# Side-chain preferences of a minibinder against ribonuclease P protein

The target is the protein component of ribonuclease P from Micrococcales: MLPARFRMRHGDEFAQAISSGARSSTRRVVVHFFTGSTRAETARVGFVVSKAVGGAVQRNQVKRRLRAVMAEDLTELPTGAEVVVRALPSAAGASFAELRGDLRRSWRRAQEKDHRRHGSRVPTGGRVR

The starting design is a 63-residue minibinder: QPTDTELEREARRFARRFIARARREGIPDPRAKFEREAREYAKKRGDPDFLYILMIHYYAEAQ

This is the structural model for those sequences.
């Protein structure tokens, strides 16, 4: 589903996205988005689904669905992006379509906020919105 | 099953206690030690992803 190369595994990666990244929340997910890592060429995506979401079966289902959404959007993530996706308890009752919509809105908003913190890209061809 | 509010409170308490101890004892590299302790704690709860909620609260309380 999401290839292992793109899976965040180390606490340092999670810590960097959480402490330095921009945060965006919806009803069902929180996303931390950080660009500027020199550690990897590829995007790195980490997932947090704790017991507040439900039992093990429920948590595995939610995590699998979030992975599927991020796998669909993987090519849209900038090189070196570090993204942490945290499920909130309401994610357990959501349809896949609702979860997808929430997650896509959240990571795109977080990316936009992160971009502003580092300033706009150095202009090479003019402003783009 | 614990509520999200109970988990948030537990994570905040864990982080606050660690930070107070780290300052008192002069722990070198407190972030790394916190991560190791938090990982073990989350494993003992059978909730390994709780580690990352603990880390969120570590950064919030360290500021």
């Amino acid at each position: 589903m999401l290839p292992a190369r793109f899976r965040m595994r180390h606490g340092d990666e999670f810590a960097q996205a959480i402490s330095s990244g921009a945060r965006s929340s919806t009803r069902r997910v929180v996303v931390h988005f950080f660009t500027g890592s020199t550690r990897a060429e590829t995007a790195r995506v980490g997932f947090v689904v704790s017991k507040a979401v439900g039992g093990a079966v429920q948590r595995n289902q939610v995590k699998r669905r979030l992975r599927a959404v991020m796998a669909e959007d993987l090519t849209e993530l900038p090189t070196g992006a570090e993204v942490v996706v945290r499920a909130l308890p309401s994610a357990a009752g959501a349809s896949f379509a609702e979860l997808r919509g929430d997650l896509r809105r959240s990571w795109r908003r977080a990316q936009e906020k992160d971009h502003r913190r580092h300033g706009s890209r150095v202009p090479t061809g003019g402003r783009v919105r | 099953q614990p509520t999200d509010t109970e988990l948030e409170r537990e994570a905040r308490r864990f982080a606050r206690r660690f930070i107070a101890r780290a300052r008192r004892e002069g722990i070198p590299d407190p972030r790394a030690k916190f991560e190791r302790e938090a990982r073990e704690y989350a494993k003992k709860r059978g909730d390994p992803d709780f580690l990352y909620i603990l880390m969120i609260h570590y950064y919030a309380e360290a500021q």

The site on the target combines a nonpolar patch, formed by Phe14, Ala15, Ile18 and Val48, with a strand surface bearing Arg23, His32 and Arg86. Nearby, the segment from Val49 to Ala52 offers backbone groups and the hydroxyl of Ser50 for hydrogen bonding. The binder lays helix 3 across the nonpolar patch, while the preceding loop meets target Lys51 and the start of helix 1 approaches target Arg86.

All structures and binding effects here are computed rather than measured, and may be mistaken. Each round makes one edit to the parent, the best design up to that point.

## Helix 3 and the strand surface

With glutamine in place of Ile53, predicted affinity declines. In the parent, this helix 3 isoleucine rests against target Val48 and Arg86. The variant cannot be placed reliably, so the cost of putting a polar amide at a packing position can only be inferred. Ile53 stays.

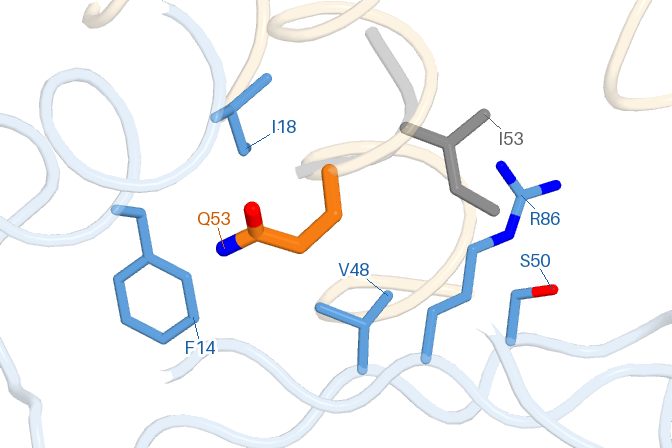
Glutamine (orange, the new side chain) in place of Ile53 (gray, the old), overlaid on the parent's pose, with target Phe14, Ile18, Val48, Ser50 and Arg86 in blue. Here and below, any dashes link polar atoms that lie close in one sampled model; the text follows the consensus of the predictions, so the two can differ.

The variant with glutamate in place of Ile56 is predicted to engage the target more strongly than the parent. Isoleucine touches only target Ile18. Glutamate keeps that contact, packs against and hydrogen-bonds to target His32, and forms salt bridges with target Arg23 and Arg86, so charge complementarity probably explains the gain. Elsewhere, binder Tyr52 and Tyr59 reach target Ile18, the backbone hydrogen bond to target Lys51 passes from binder Arg45 to Gly46, and binder Leu7 eases off target Ala52. This variant becomes the parent.

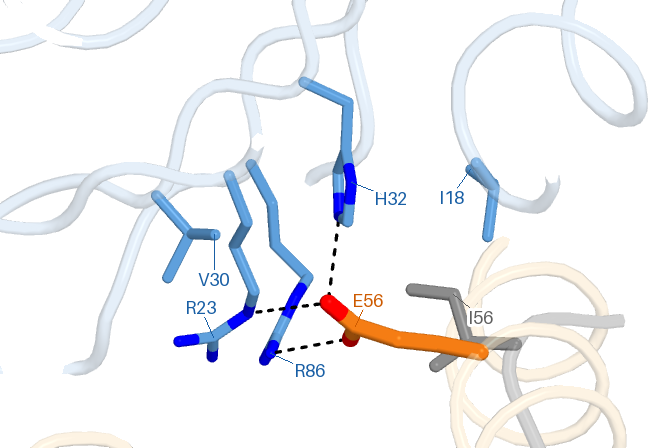
Glutamate in place of Ile56, with target Ile18, Arg23, His32 and Arg86.

For leucine in place of Glu56, the result is a sharp deterioration in predicted binding. No dependable pose emerges, but leucine can form neither salt bridges nor side-chain hydrogen bonds, which supports the inference that this position needs more than nonpolar bulk. Glu56 is retained.

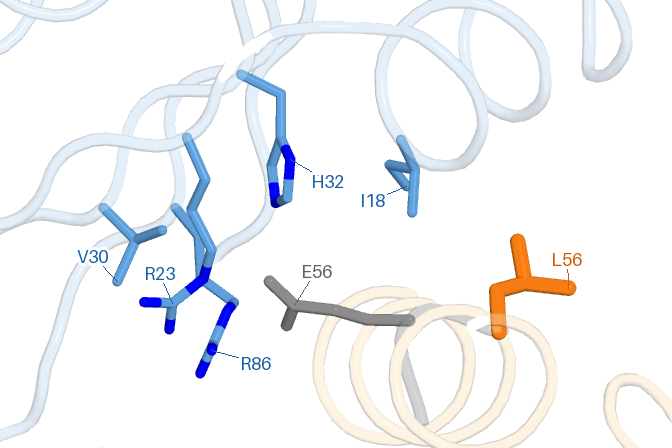
Leucine in place of Glu56, overlaid on the parent's pose, with target Ile18, Arg23, His32 and Arg86.

## Helix 1 and the amino-terminal loop

With glutamate in place of Leu7, predicted affinity improves greatly. The leucine only grazes target Ser50 and Ala52, whereas glutamate hydrogen-bonds to the serine and packs against the alanine. Binder Thr3 also settles onto target Leu88. A poorly buried nonpolar group seems to have given way to one with a specific polar partner, and the edit is carried forward.

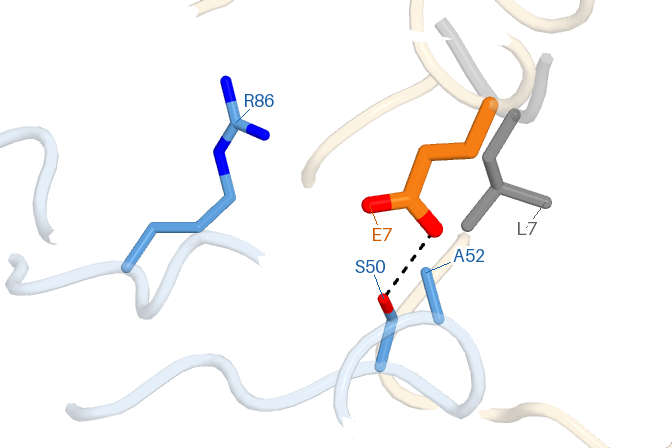
Glutamate in place of Leu7, with target Ser50, Ala52 and Arg86.

The variant with tyrosine in place of Glu8 is expected to bind far less strongly than the parent. The salt bridge to target Arg86 disappears, and the neutral ring finds no stable contact to replace it, which is the likeliest cause. Binder Glu56 also loses its hydrogen bond to target His32. The edit is dropped.

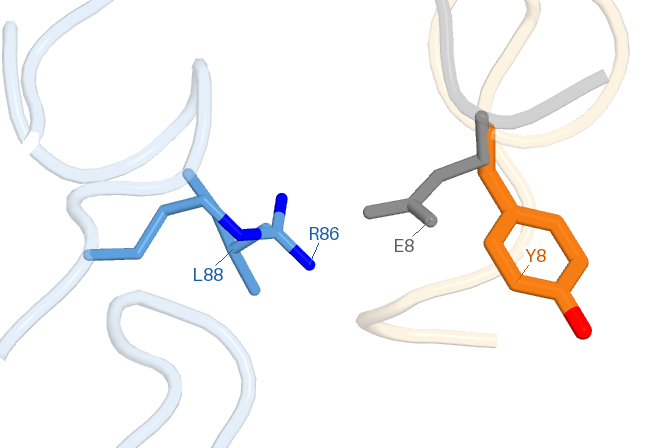
Tyrosine in place of Glu8, with target Arg86 and Leu88.

For aspartate in place of Glu8, the outcome is better predicted binding. The shorter acid preserves the salt bridge to target Arg86, binder Glu7 now pairs with that arginine too, and binder Thr3 hydrogen-bonds to target Arg23. These neighbouring gains may account for the improvement. The hydrogen bond from binder Glu56 to target His32 is lost again, suggesting that it is dispensable. Asp8 enters the parent.

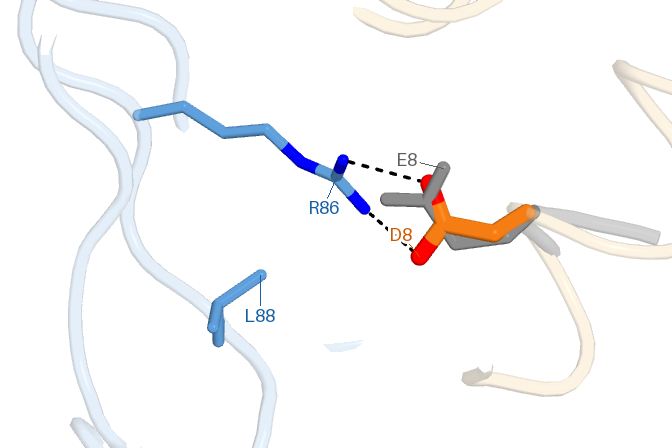
Aspartate in place of Glu8, with target Arg86 and Leu88.

With serine in place of Thr5, computed affinity holds steady. The loop threonine leans on target Pro89, while serine, a methyl group smaller, merely brushes target Arg86. The proline contact appears to contribute little, and the parent is unchanged.

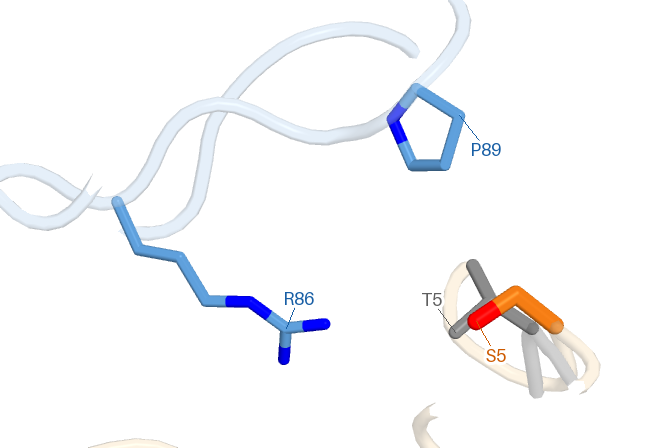
Serine in place of Thr5, with target Arg86 and Pro89.

## Helix 3 and the loop before it

The variant with tryptophan in place of Glu56 is predicted to engage the target much more weakly than the parent. Its binding geometry is uncertain. The indole cannot reproduce the salt bridges to target Arg23 and Arg86, and like isoleucine and leucine it presumably leaves this basic surface poorly matched. Glu56 stays.

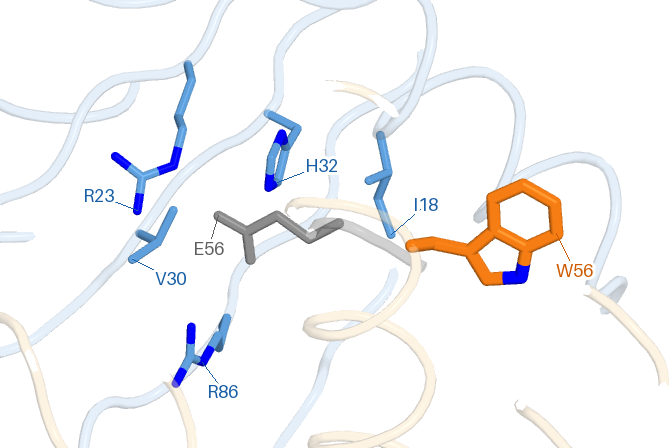
Tryptophan in place of Glu56, overlaid on the parent's pose, with target Ile18, Arg23, His32 and Arg86.

For leucine in place of Asp47, the result is a large loss of predicted binding. This loop aspartate lies against target Ser50 and Lys51 and hydrogen-bonds to the lysine's backbone. A leucine side chain cannot make that bond, although without a trustworthy pose this explanation is tentative. The edit is set aside.

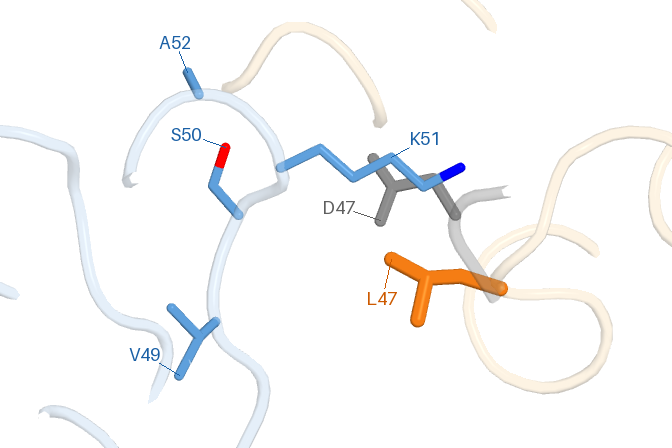
Leucine in place of Asp47, with target Val49, Ser50, Lys51 and Ala52.

With glutamine in place of Met55, predicted affinity is about the same. The helix 3 methionine packs against target Ala15, and glutamine only skims target Ala15 and Ile18. Another flexible side chain of similar length seems tolerable despite the looser contact. The parent keeps Met55.

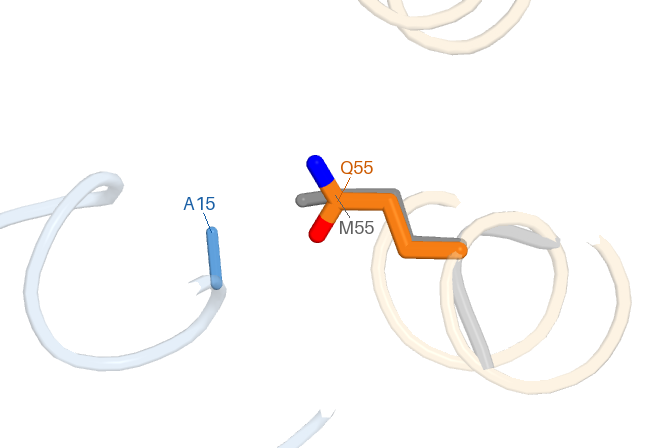
Glutamine in place of Met55, with target Ala15.

The variant with valine in place of Tyr52 is modelled as binding less strongly than the parent. Both side chains contact target Phe14, Ile18 and Val48, but the smaller valine probably covers them less fully. Binder Arg31 loses a hydrogen bond to target Ser19 and binder Met55 leaves target Ala15, although binder Glu56 regains its bond to target His32. Tyr52 is retained.

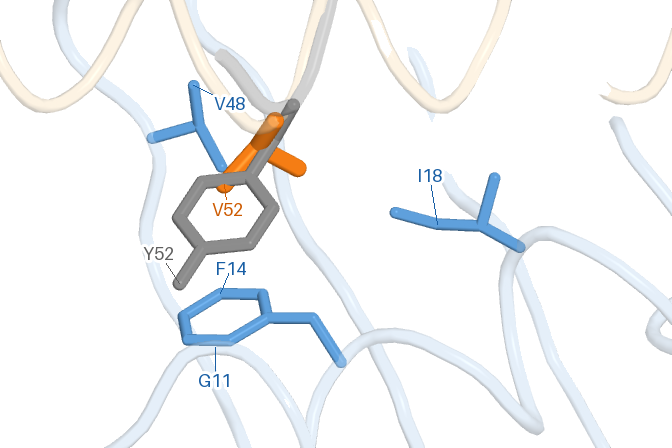
Valine in place of Tyr52, with target Gly11, Phe14, Ile18 and Val48.

For serine in place of Asp47, the outcome is weaker predicted binding. Serine still touches target Lys51 and hydrogen-bonds to its backbone, but no longer packs against target Ser50. The hydrogen bond alone thus seems insufficient, and aspartate's reach or its charge beside the lysine may also matter. The parent stands.

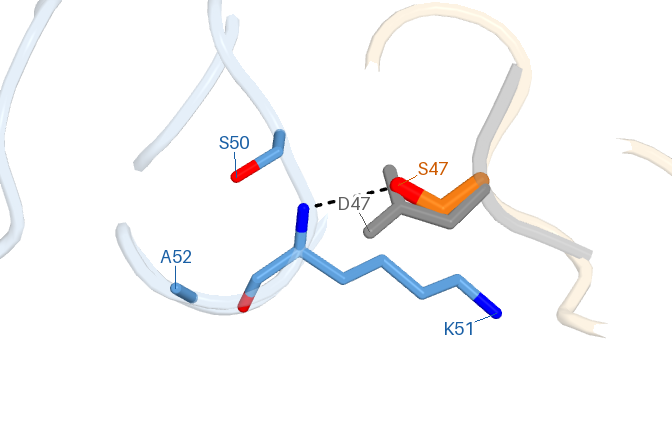
Serine in place of Asp47, with target Ser50, Lys51 and Ala52.

With glycine in place of Asp47, computed affinity falls. Only a marginal contact with target Lys51 remains, and binder Gly46 loses its backbone hydrogen bond to that residue. Removing the side chain may loosen the surrounding loop, and the edit is not kept.

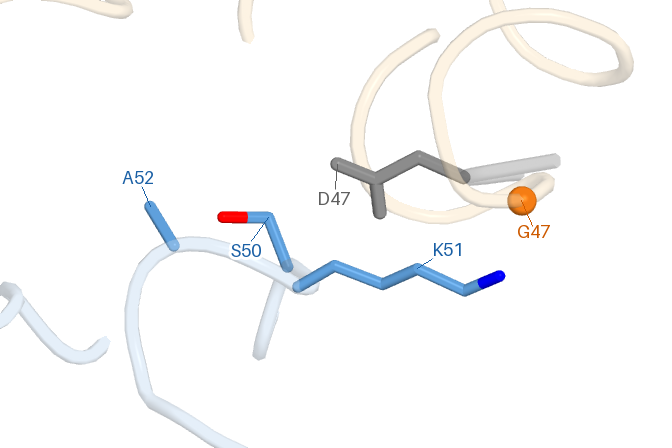
Glycine in place of Asp47, with target Ser50, Lys51 and Ala52.

The variant with isoleucine in place of Asp47 is predicted to engage the target far less strongly than the parent. As with leucine, no convincing pose results. Both fare worse than serine or glycine, suggesting that nonpolar bulk beside the target backbone costs more than the lost contacts alone. Asp47 stays.

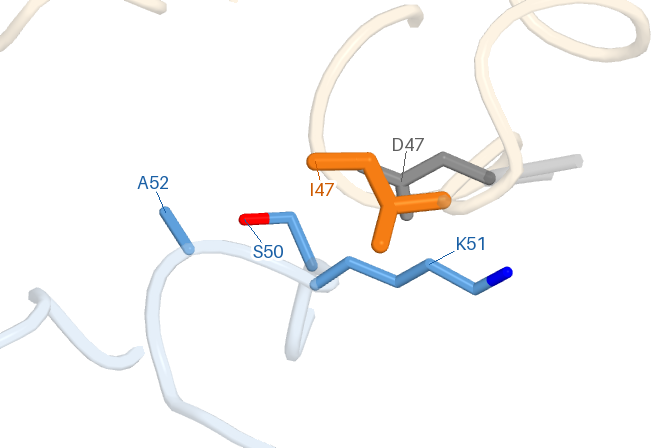
Isoleucine in place of Asp47, overlaid on the parent's pose, with target Ser50, Lys51 and Ala52.

## Contacts around target Leu88 and Ala15

For glutamine in place of Thr3, the result is essentially unchanged predicted binding. Both residues reach target Leu88 from the amino-terminal loop. Glutamine trades the hydrogen bond to target Arg23 for one to target Ser25 and adds packing against target Val30. The exchange appears even, so Thr3 remains.

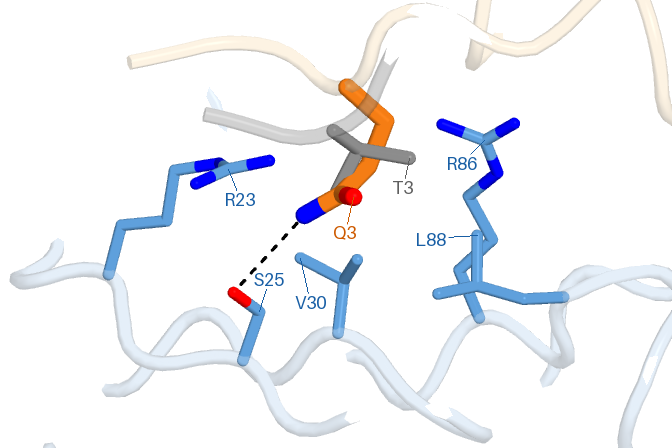
Glutamine in place of Thr3, with target Arg23, Ser25, Val30 and Leu88.

With isoleucine in place of Met55, predicted affinity declines steeply. The variant has no reliable pose, and the contacts do not explain the loss, since glutamine loosens the packing on target Ala15 without penalty. Isoleucine's branching next to the backbone may fit poorly at this point in the helix. The edit is discarded.

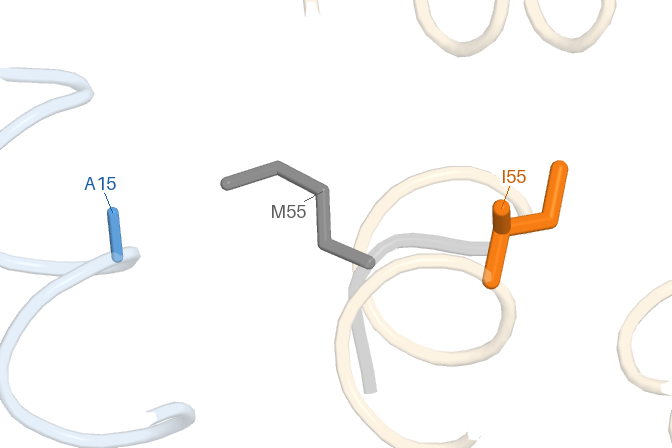
Isoleucine in place of Met55, overlaid on the parent's pose, with target Ala15.

## The interface as a whole

The best design from these rounds carries Glu7, Asp8 and Glu56, and is predicted to bind far better than the starting design, with a confidently modelled interface: QPTDTEEDREARRFARRFIARARREGIPDPRAKFEREAREYAKKRGDPDFLYILMEHYYAEAQ

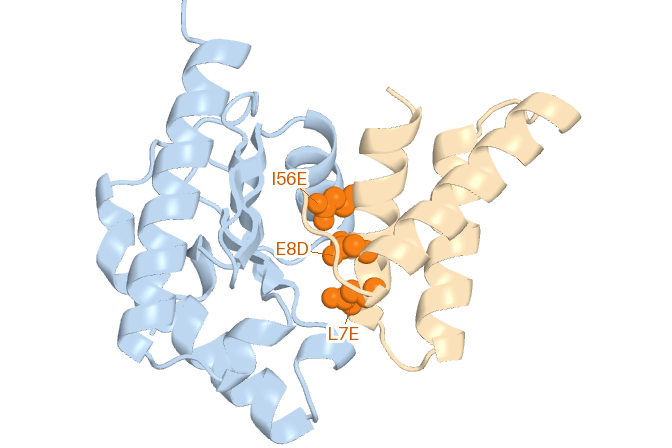
The final complex, with the target pale blue, the binder pale orange and the side chains that differ from the start as orange spheres.

The predictions favor acidic side chains facing the target's basic strands. Glutamate at binder position 56 spans target Arg23 and Arg86, and glutamate at 7 links target Ser50 and Arg86. Position 8 also calls for an acid, with aspartate preferred to glutamate. In the loop before helix 3, aspartate at 47 suits the target's Ser50 and Lys51 better than any alternative tried.

Over the nonpolar patch, the predictions favor a large ring such as tyrosine at binder position 52 and a nonpolar residue such as isoleucine at 53. Positions 3 and 5 tolerate the polar alternatives tried, and 55 accepts methionine or glutamine. The changes to avoid most are hydrophobic residues at 47 or 56, tyrosine at 8 and isoleucine at 55. Shrinking the side chain at 47 or 52, or making 53 polar, carries a smaller but clear predicted cost.